The target is a bacterial transposase IS110-like N-terminal domain-containing protein, possibly just one domain of it.

Target (residues cited without a prefix): MNFGPVAGIDVSKSFSDMCILSPDNQIFAQTKIYHDSTSMKHAEALLKKAADAFGSRPAVVMEATSHYHLSLFQFFSDCGYDVLVVNPLQSSSMKDFSI

Starting antibody Fv (heavy chain H:, light chain L:, each numbered sequentially): VH: QVQLVQSGAEVKKPGSSVKVSCKSSGGTFSNQVISWVRQAPGQGLDWMGGIYPGNGRTAYAQKFQGRVTISADIFSNTAYMELNSLTSEDTAVYFCARNQPQLSISALAVWGQGTTVTVSS VL: QSALTQPPAVSGTPGQRVTISCSGSDSNIGIGNVNWYQQFPGTAPKLLIYSNRRRPSVVPDRFSGSKSGTSASLAISGLQSEDEAEYYCAAAMALLAFPVFGGGTQLTVL

Co-folded model of the target and the binder:
């Protein structure tokens, strides 16, 4: 159970995988982000659909991966989303939080 | 327009409990994140805990874990905060606050008027 | 001790630009977003800045926020006597839902 919808982004060099979860941890949508403007805008369109469906903008959570996450961080932050960038150790700990 | 209206001031004895209500009007209550924040006289803001009424998920600051219970009633659009085992150090103004979920999850965009709780012997 | 450190007081004169700093760590500001709140004596706080630098429509554009690394800053340009208040930074915690507040900064307009 979350405090609203959540978009998790698994960042890599060539592309990233985004999964949008409902507040009840059910998959709402999934997409790949190929680090171009077209796929990033598609990802944002899915986030907007989730916001409409659940009445709340998704929290965006991604891992710090050398430097590959920086353009995604900047893009979603500029769109006004709350973005959390975690390192691998913090990401594991957050998944284990009961909060 | 969203408003948060809190219950009135309370005077309590040490060892007792207090339950403060926070009625939300406007918007959809189930998708708001409601927080409770207290402020002792002359002190800063101290987050106590919060709730997502849509699924009943709660979180508590470690400082208050075990003494505070936060709940919500989606039929009355009301959140509650109950603090047990009161001491004089719990004398404070207690605020409820919520996000504007179409703007930001984390930002407390709307605040109640505050409820003064005085704990004295 | 707050996890976010703010100067306890800052001051300025009308028309000046002042800044209020907020120092955190890799476990809060470094990984998330910063919000700012304004509080006048005897009133509830009010949201001033969200998502590091965004303003609610009712907040004048002379208020601006920024974030760099593990620190954030609130800037107030064209300082006015009505800006005399307490200012709090906050980092979003627990899946970005709930705040951790800084200790607060009293701004005095001389």

All structures and binding effects here come from computation, not measurement.

Round 1 makes L:I31->L in CDR-L1, where isoleucine rests against L84 and V85 and shares a backbone hydrogen bond with V85. Per the model, the mutation probably leaves recognition intact, and the starting design remains the current lead. Leucine only grazes L84, V85, V86 and Q90, suggesting that close packing here is dispensable.

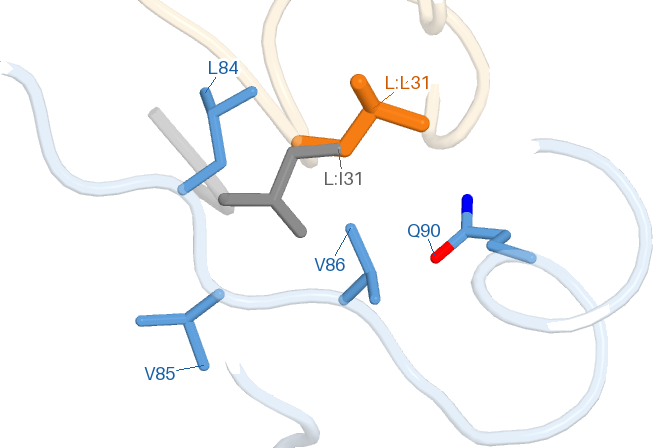
L:I31->L beside L84, V85, V86 and Q90, with the old side chain gray, the new one orange and target residues blue. In every panel, a dashed line is a polar contact in that particular model; the description keeps to bonds found in a majority of the models.

Round 2 combines H:N31->A + H:S104->D + L:D26->N. H:N31 hydrogen-bonds to the G55 backbone and H:S104 to D82, while L:D26 brushes Q90. Predicted affinity weakens sharply, and the set is dropped. No reliable pose emerges. Repulsion between the new aspartate and D82 is plausible, but is not tested alone.

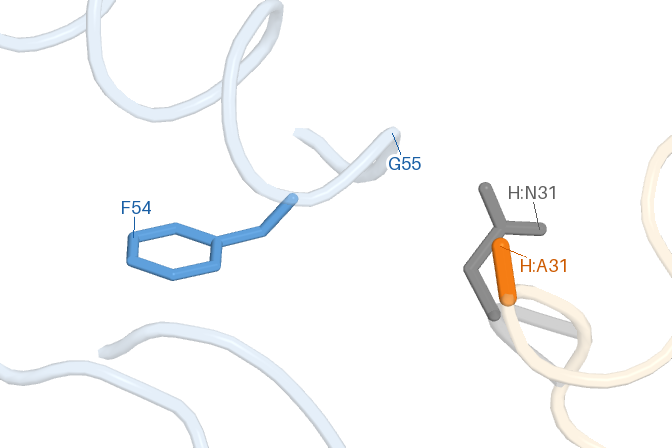
H:N31->A near F54 and G55, superimposed on the earlier design's pose.

Round 3 makes L:L96->R + L:A97->P in CDR-L3. The leucine lies against A59, D82, V83 and L84, and the alanine against F3. For this pair, computed binding is higher, and the variant becomes the current lead. Proline keeps the F3 contact, while arginine leaves the leucine's patch and merely skims F3. The contacts do not readily explain the gain; proline may stabilize a useful loop shape.

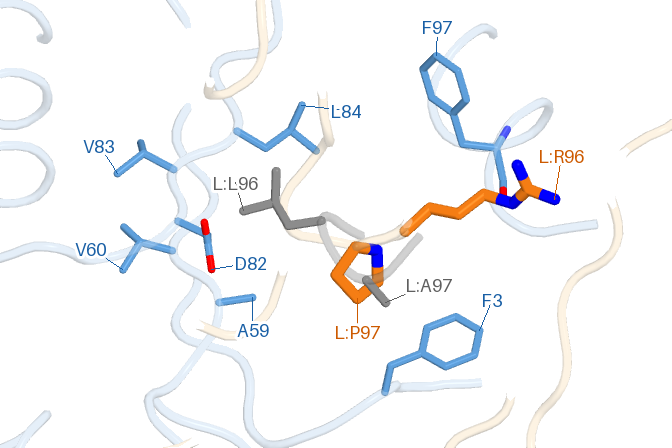
L:L96->R + L:A97->P with F3, A59, D82, V83 and L84.

Round 4 tries L:L95->F, enlarging a CDR-L3 side chain nestled against V6, V61 and L84. The mutation is predicted to be unfavorable for binding and is discarded. Phenylalanine retains V6 and V61 but trades L84 for F97, and CDR-H3 loses hydrogen bonds to A51 and R57. The rigid ring may fit this nonpolar patch less well than leucine.

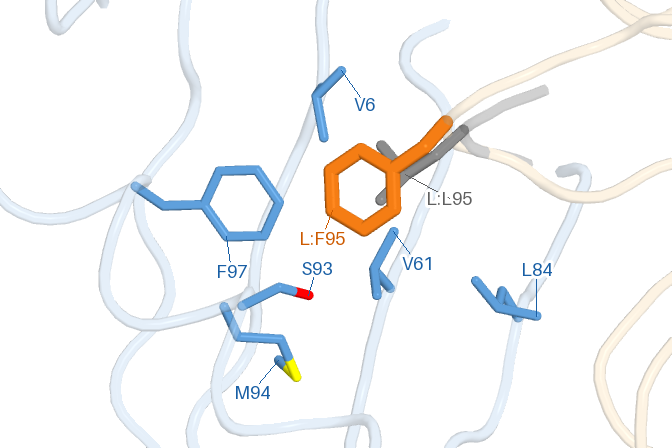
L:L95->F among V6, V61, L84 and F97.

Round 5 combines H:N55->F + L:I31->K + L:R54->N. The original residues hydrogen-bond to the backbones of N2, V85 and D78, respectively; L:I31 also touches L84, and L:R54 touches C79 and G80. If we introduce all three, we can expect looser binding, so the current lead stands. The antibody adopts a different pose, with H:F55 against D82 and L84 and neither new light-chain residue steadily engaged. The rearrangement obscures which mutation is responsible.

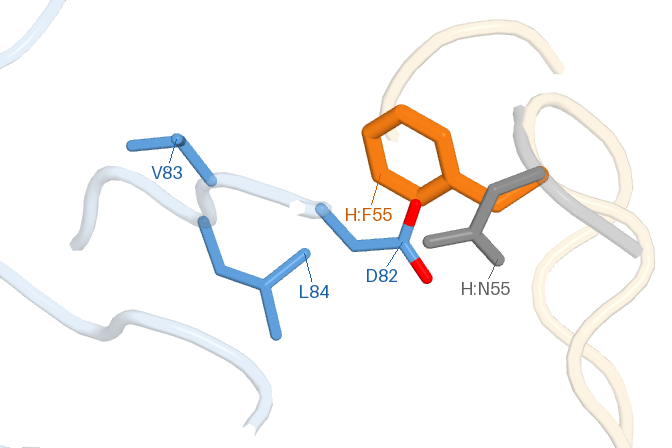
H:N55->F near D82, V83 and L84, with the old binder superimposed on the new pose.

Round 6 makes H:R57->M + H:S106->Y + L:P97->I. H:R57 lies against M1 and F3, H:S106 hydrogen-bonds to D82, and L:P97 touches F3. Per the model, the set probably impairs recognition, and it is not kept. Methionine covers M1 through F3, isoleucine moves to L84 and F97, and tyrosine meets D82 and L84 but hydrogen-bonds only through its backbone. Added nonpolar contact may not repay the loss of serine's side-chain bond.

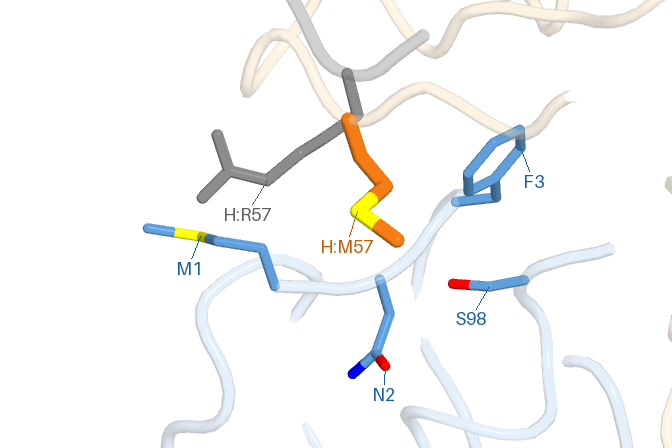
H:R57->M beside M1, N2 and F3.

Round 7 tries L:Y50->V at a framework position that grazes G80. Predicted affinity stays about as it is, and the current lead is unchanged. Valine makes no lasting target contact, so the ring seems to contribute little at this stage.

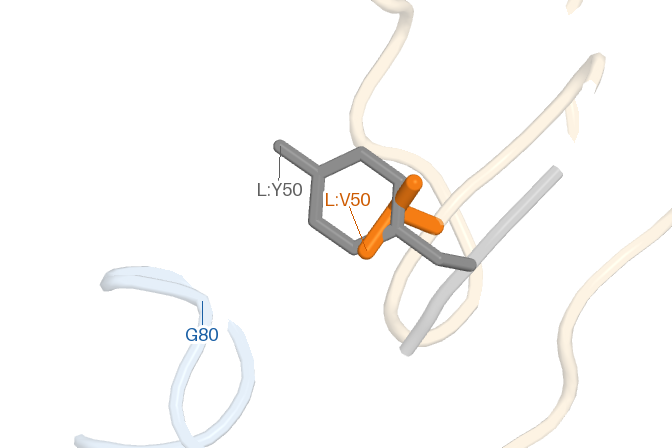
L:Y50->V near G80.

Round 8 isolates L:R54->N in CDR-L2, where arginine bonds to the D78 backbone and leans on C79 and G80. For this mutation, modelled binding is higher, and it is carried forward. Asparagine keeps the hydrogen bond, while L:N33 and L:S51 gain bonds to S77 and L:Y50 settles onto G80. The shorter side chain may let its neighbors approach this helix end, a benefit not apparent in round 5.

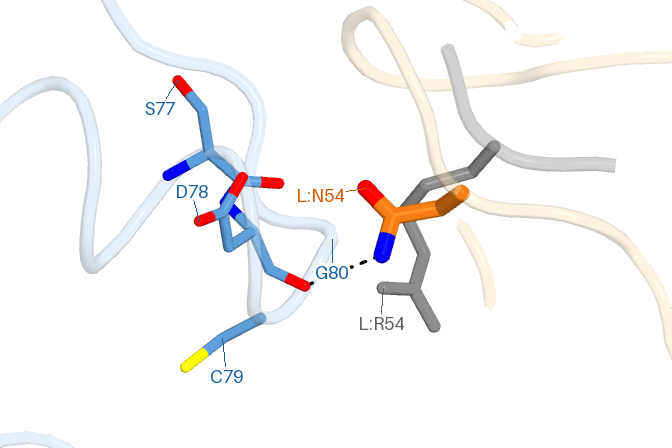
L:R54->N beside S77, D78, C79 and G80.

Round 9 makes H:S106->A in CDR-H3, where serine bonds to D82 through both backbone and side chain. The mutation is computed to be unfavorable for binding and is dropped. Only the backbone bond survives. Together with round 6, this suggests that the carboxylate favors a small hydrogen-bond donor here.

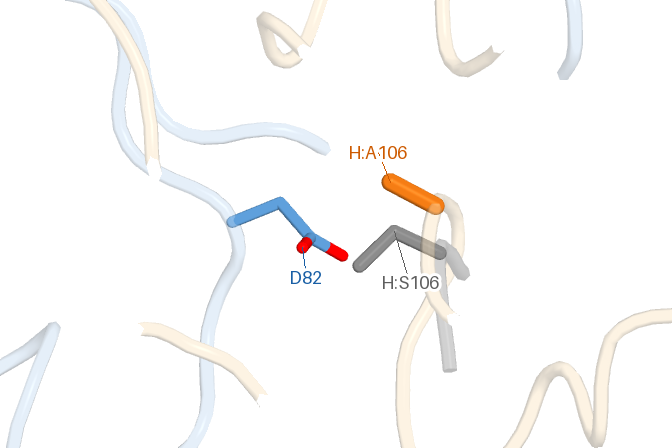
H:S106->A beside D82.

Round 10 tries L:A94->V in CDR-L3, where alanine sits against A59, D82, V83 and L84. If we introduce valine, the model shows much looser binding, and alanine stays. Valine loses V83, the pose shifts, and CDR-H3 gives up backbone bonds to R57 and D82. The site probably lacks room for a branched side chain.

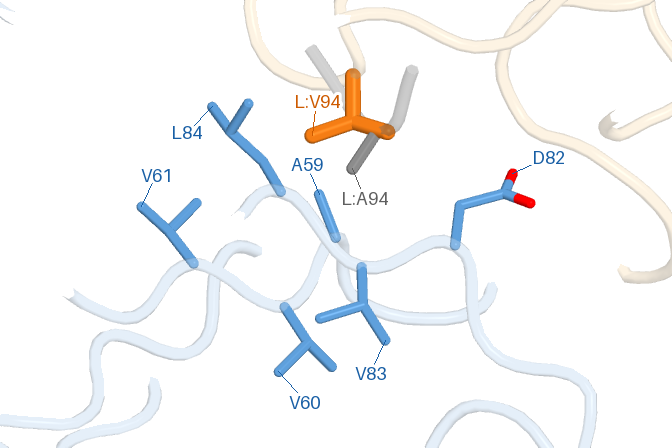
L:A94->V among A59, D82, V83 and L84.

Round 11 combines H:R57->Y + L:Y50->D + L:L95->V. H:R57 bonds to the M1 backbone and touches F3, L:Y50 rests on G80, and L:L95 contacts V6, V61, L84 and F97. Per the model, the set probably impairs recognition severely, and it is rejected. In a shifted pose, tyrosine covers M1 through F3, aspartate brushes the target's R57, and valine retains only L84. Lost light-chain packing is a plausible cause.

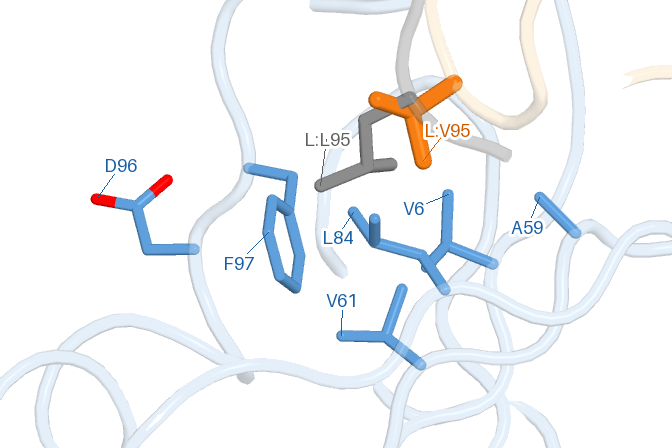
L:L95->V with V6, V61, L84 and F97.

Round 12 makes H:L103->W + L:S51->Y. The H:L103 backbone bonds to the target's R57, while L:S51 touches G80 and bonds to the S77 and Y81 backbones. The pair greatly weakens predicted affinity and is set aside. With no dependable pose, the reason is uncertain, though tyrosine may be too bulky for serine's place against the target backbone.

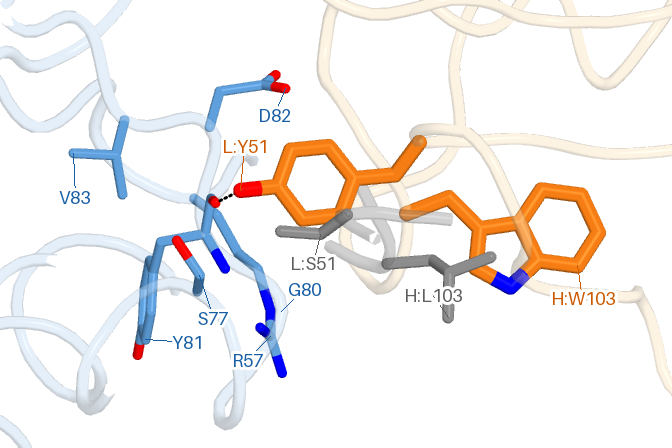
H:L103->W + L:S51->Y with target residues R57, S77, G80 and Y81.

Round 13 tries H:L103->Y, again replacing the CDR-H3 leucine whose backbone bonds to the target's R57. For this mutation, predicted binding is higher, and it joins the current lead. Tyrosine only skims R57 and G80, but in CDR-H1, H:N31 and H:Q32 gain bonds to the F54 and G55 backbones as H:P101 loses contacts. The benefit may come indirectly from resettled loops.

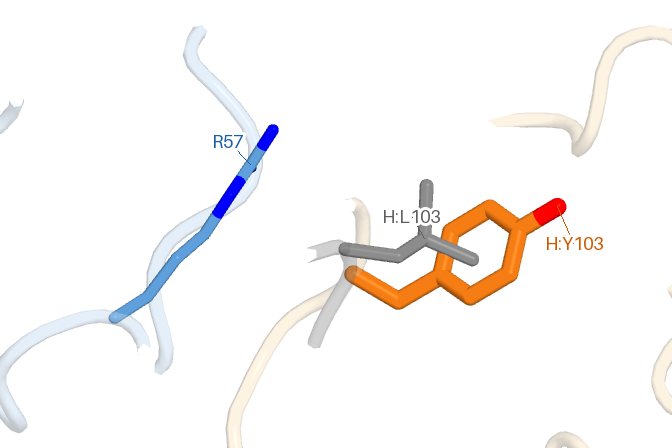
H:L103->Y beside the target's R57.

Round 14 combines H:Q102->D + L:A92->R + L:F98->I. The H:Q102 backbone bonds to the target's R57, L:A92 has no stable contact, and L:F98 touches F3. The set is predicted to be favorable for binding, and all three are kept. Aspartate preserves the backbone bond, isoleucine disengages, and arginine forms a salt bridge with D82 while lying against L84. The charge pairing may help, but cannot be credited alone.

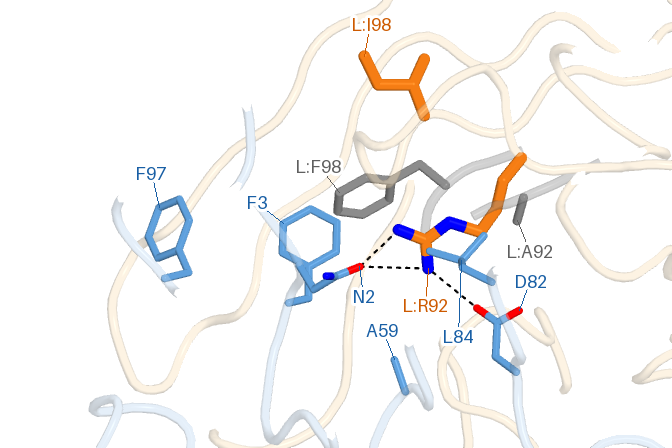
L:A92->R + L:F98->I with F3, A59, D82 and L84.

Round 15 makes L:Y50->D + L:L95->V + L:P97->T. L:Y50 rests on G80, L:L95 now on V86, Q90 and M94, and L:P97 on F3. If we introduce these together, we can expect far looser binding, so none is retained. The model finds no convincing pose. The first two mutations also appear in round 11, casting suspicion on them without separating their effects.

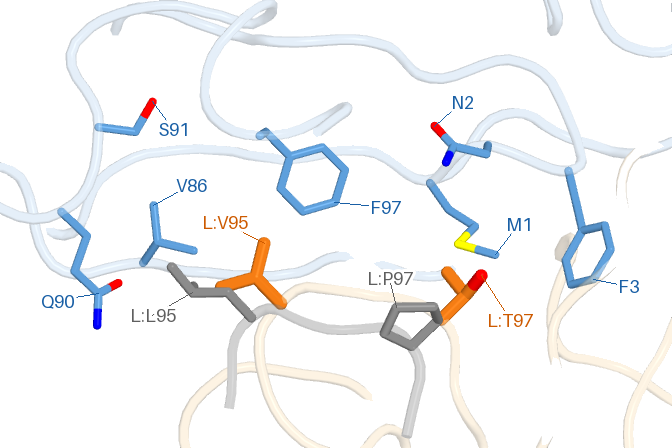
L:L95->V + L:P97->T with F3, V86, Q90 and F97.

Round 16 tries L:R92->V, replacing the arginine that pairs with D82 and touches L84. Per the model, recognition probably remains intact, and the current lead keeps arginine. Valine scarcely reaches either residue, but H:S104, H:I105 and H:S106 gain hydrogen bonds to D82. These may compensate, making the salt bridge replaceable.

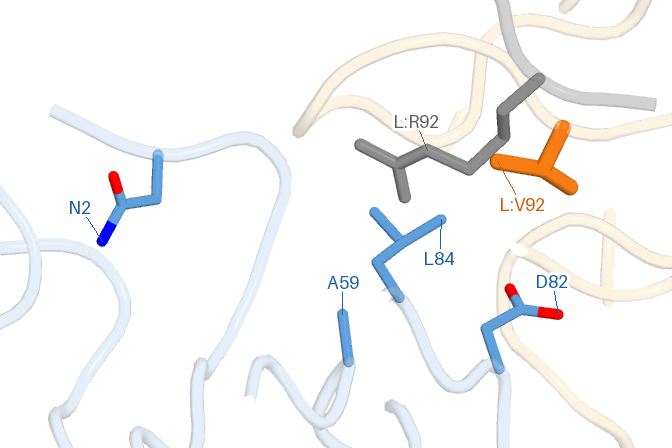
L:R92->V near A59, D82 and L84.

Round 17 combines H:I51->V + H:I105->G + L:Y50->I. H:I51 grazes F3; H:I105 lightly touches F3, G4, S56, R57, A59 and D82; and L:Y50 lies on G80. Computed affinity weakens greatly, and the set is dropped. Valine still grazes F3, glycine no longer reaches F3, G4 or A59, and isoleucine only brushes G80. Since L:Y50->V is tolerated in round 7, lost bulk and added flexibility at H:105 are plausible causes, though unproven.

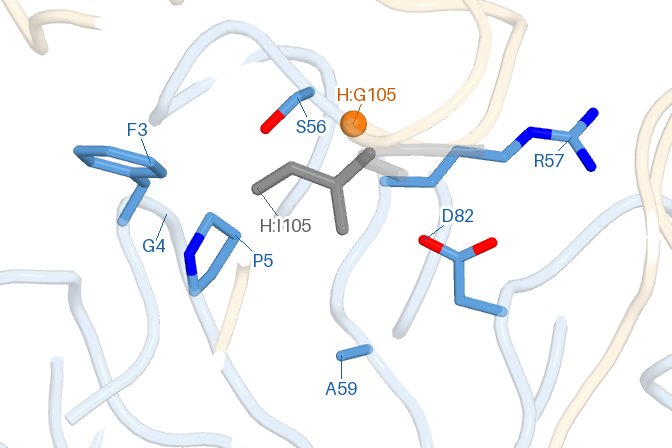
H:I105->G among target residues F3, G4, S56, R57, A59 and D82.

Round 18 makes H:Y52->F + H:Y103->W + L:S51->G. H:Y52 contacts F3, G4 and P23, H:Y103 skims R57 and G80, and L:S51 touches G80 and bonds to the Y81 backbone. For this set, predicted binding is much lower, and the current lead stands. Phenylalanine keeps the same partners and tryptophan gains a backbone bond to R57, but glycine loses serine's contacts. That loss may matter, although both this round and round 12 pair the serine's replacement with H:W103.

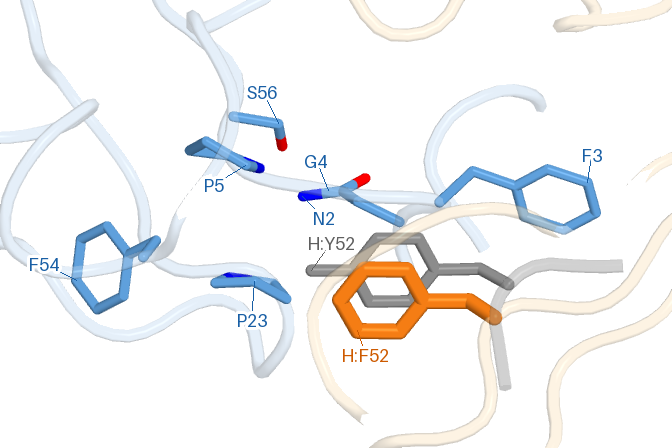
H:Y52->F beside F3, G4 and P23.

The best design is the one from round 14, predicted to bind far better than the start. It carries H:Q102->D + H:L103->Y + L:R54->N + L:A92->R + L:L96->R + L:A97->P + L:F98->I.

Final sequence: VH: QVQLVQSGAEVKKPGSSVKVSCKSSGGTFSNQVISWVRQAPGQGLDWMGGIYPGNGRTAYAQKFQGRVTISADIFSNTAYMELNSLTSEDTAVYFCARNQPDYSISALAVWGQGTTVTVSS VL: QSALTQPPAVSGTPGQRVTISCSGSDSNIGIGNVNWYQQFPGTAPKLLIYSNRNRPSVVPDRFSGSKSGTSASLAISGLQSEDEAEYYCAARMALRPIPVFGGGTQLTVL

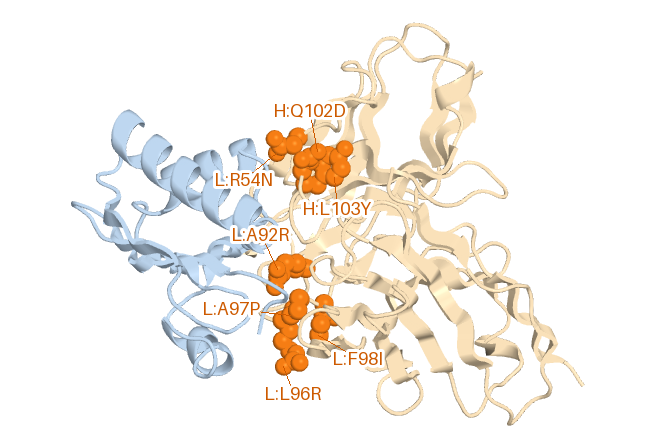
The final complex, with the target pale blue, the binder pale orange and side chains that differ from the start as orange spheres.

The predictions favor a binder that meets the target's S77 to V85 stretch with compact hydrogen-bonding side chains, notably serine at H:106 for D82 and asparagine at L:54 for the D78 backbone. In the confidently modelled final interface, L:N33, L:S51 and H:S104 extend this network, L:R53 pairs with D78, and L:R92 pairs with D82, although valine serves about as well there.

Nonpolar contacts flank this polar center: H:V33, H:Y52, H:R57, H:A59 and L:P97 gather around F3, while leucine at L:95 meets V86 and M94. Tyrosine is favored over leucine at H:103, perhaps because it helps CDR-H1 reach the F54 and G55 backbones.

The predictions argue against valine at L:94, phenylalanine at L:95 and removal of the H:S106 hydroxyl. On the weaker evidence of combined mutations, they also discourage aspartate at H:104 or L:50, valine at L:95, glycine at H:105, and replacing L:S51 alongside tryptophan at H:103.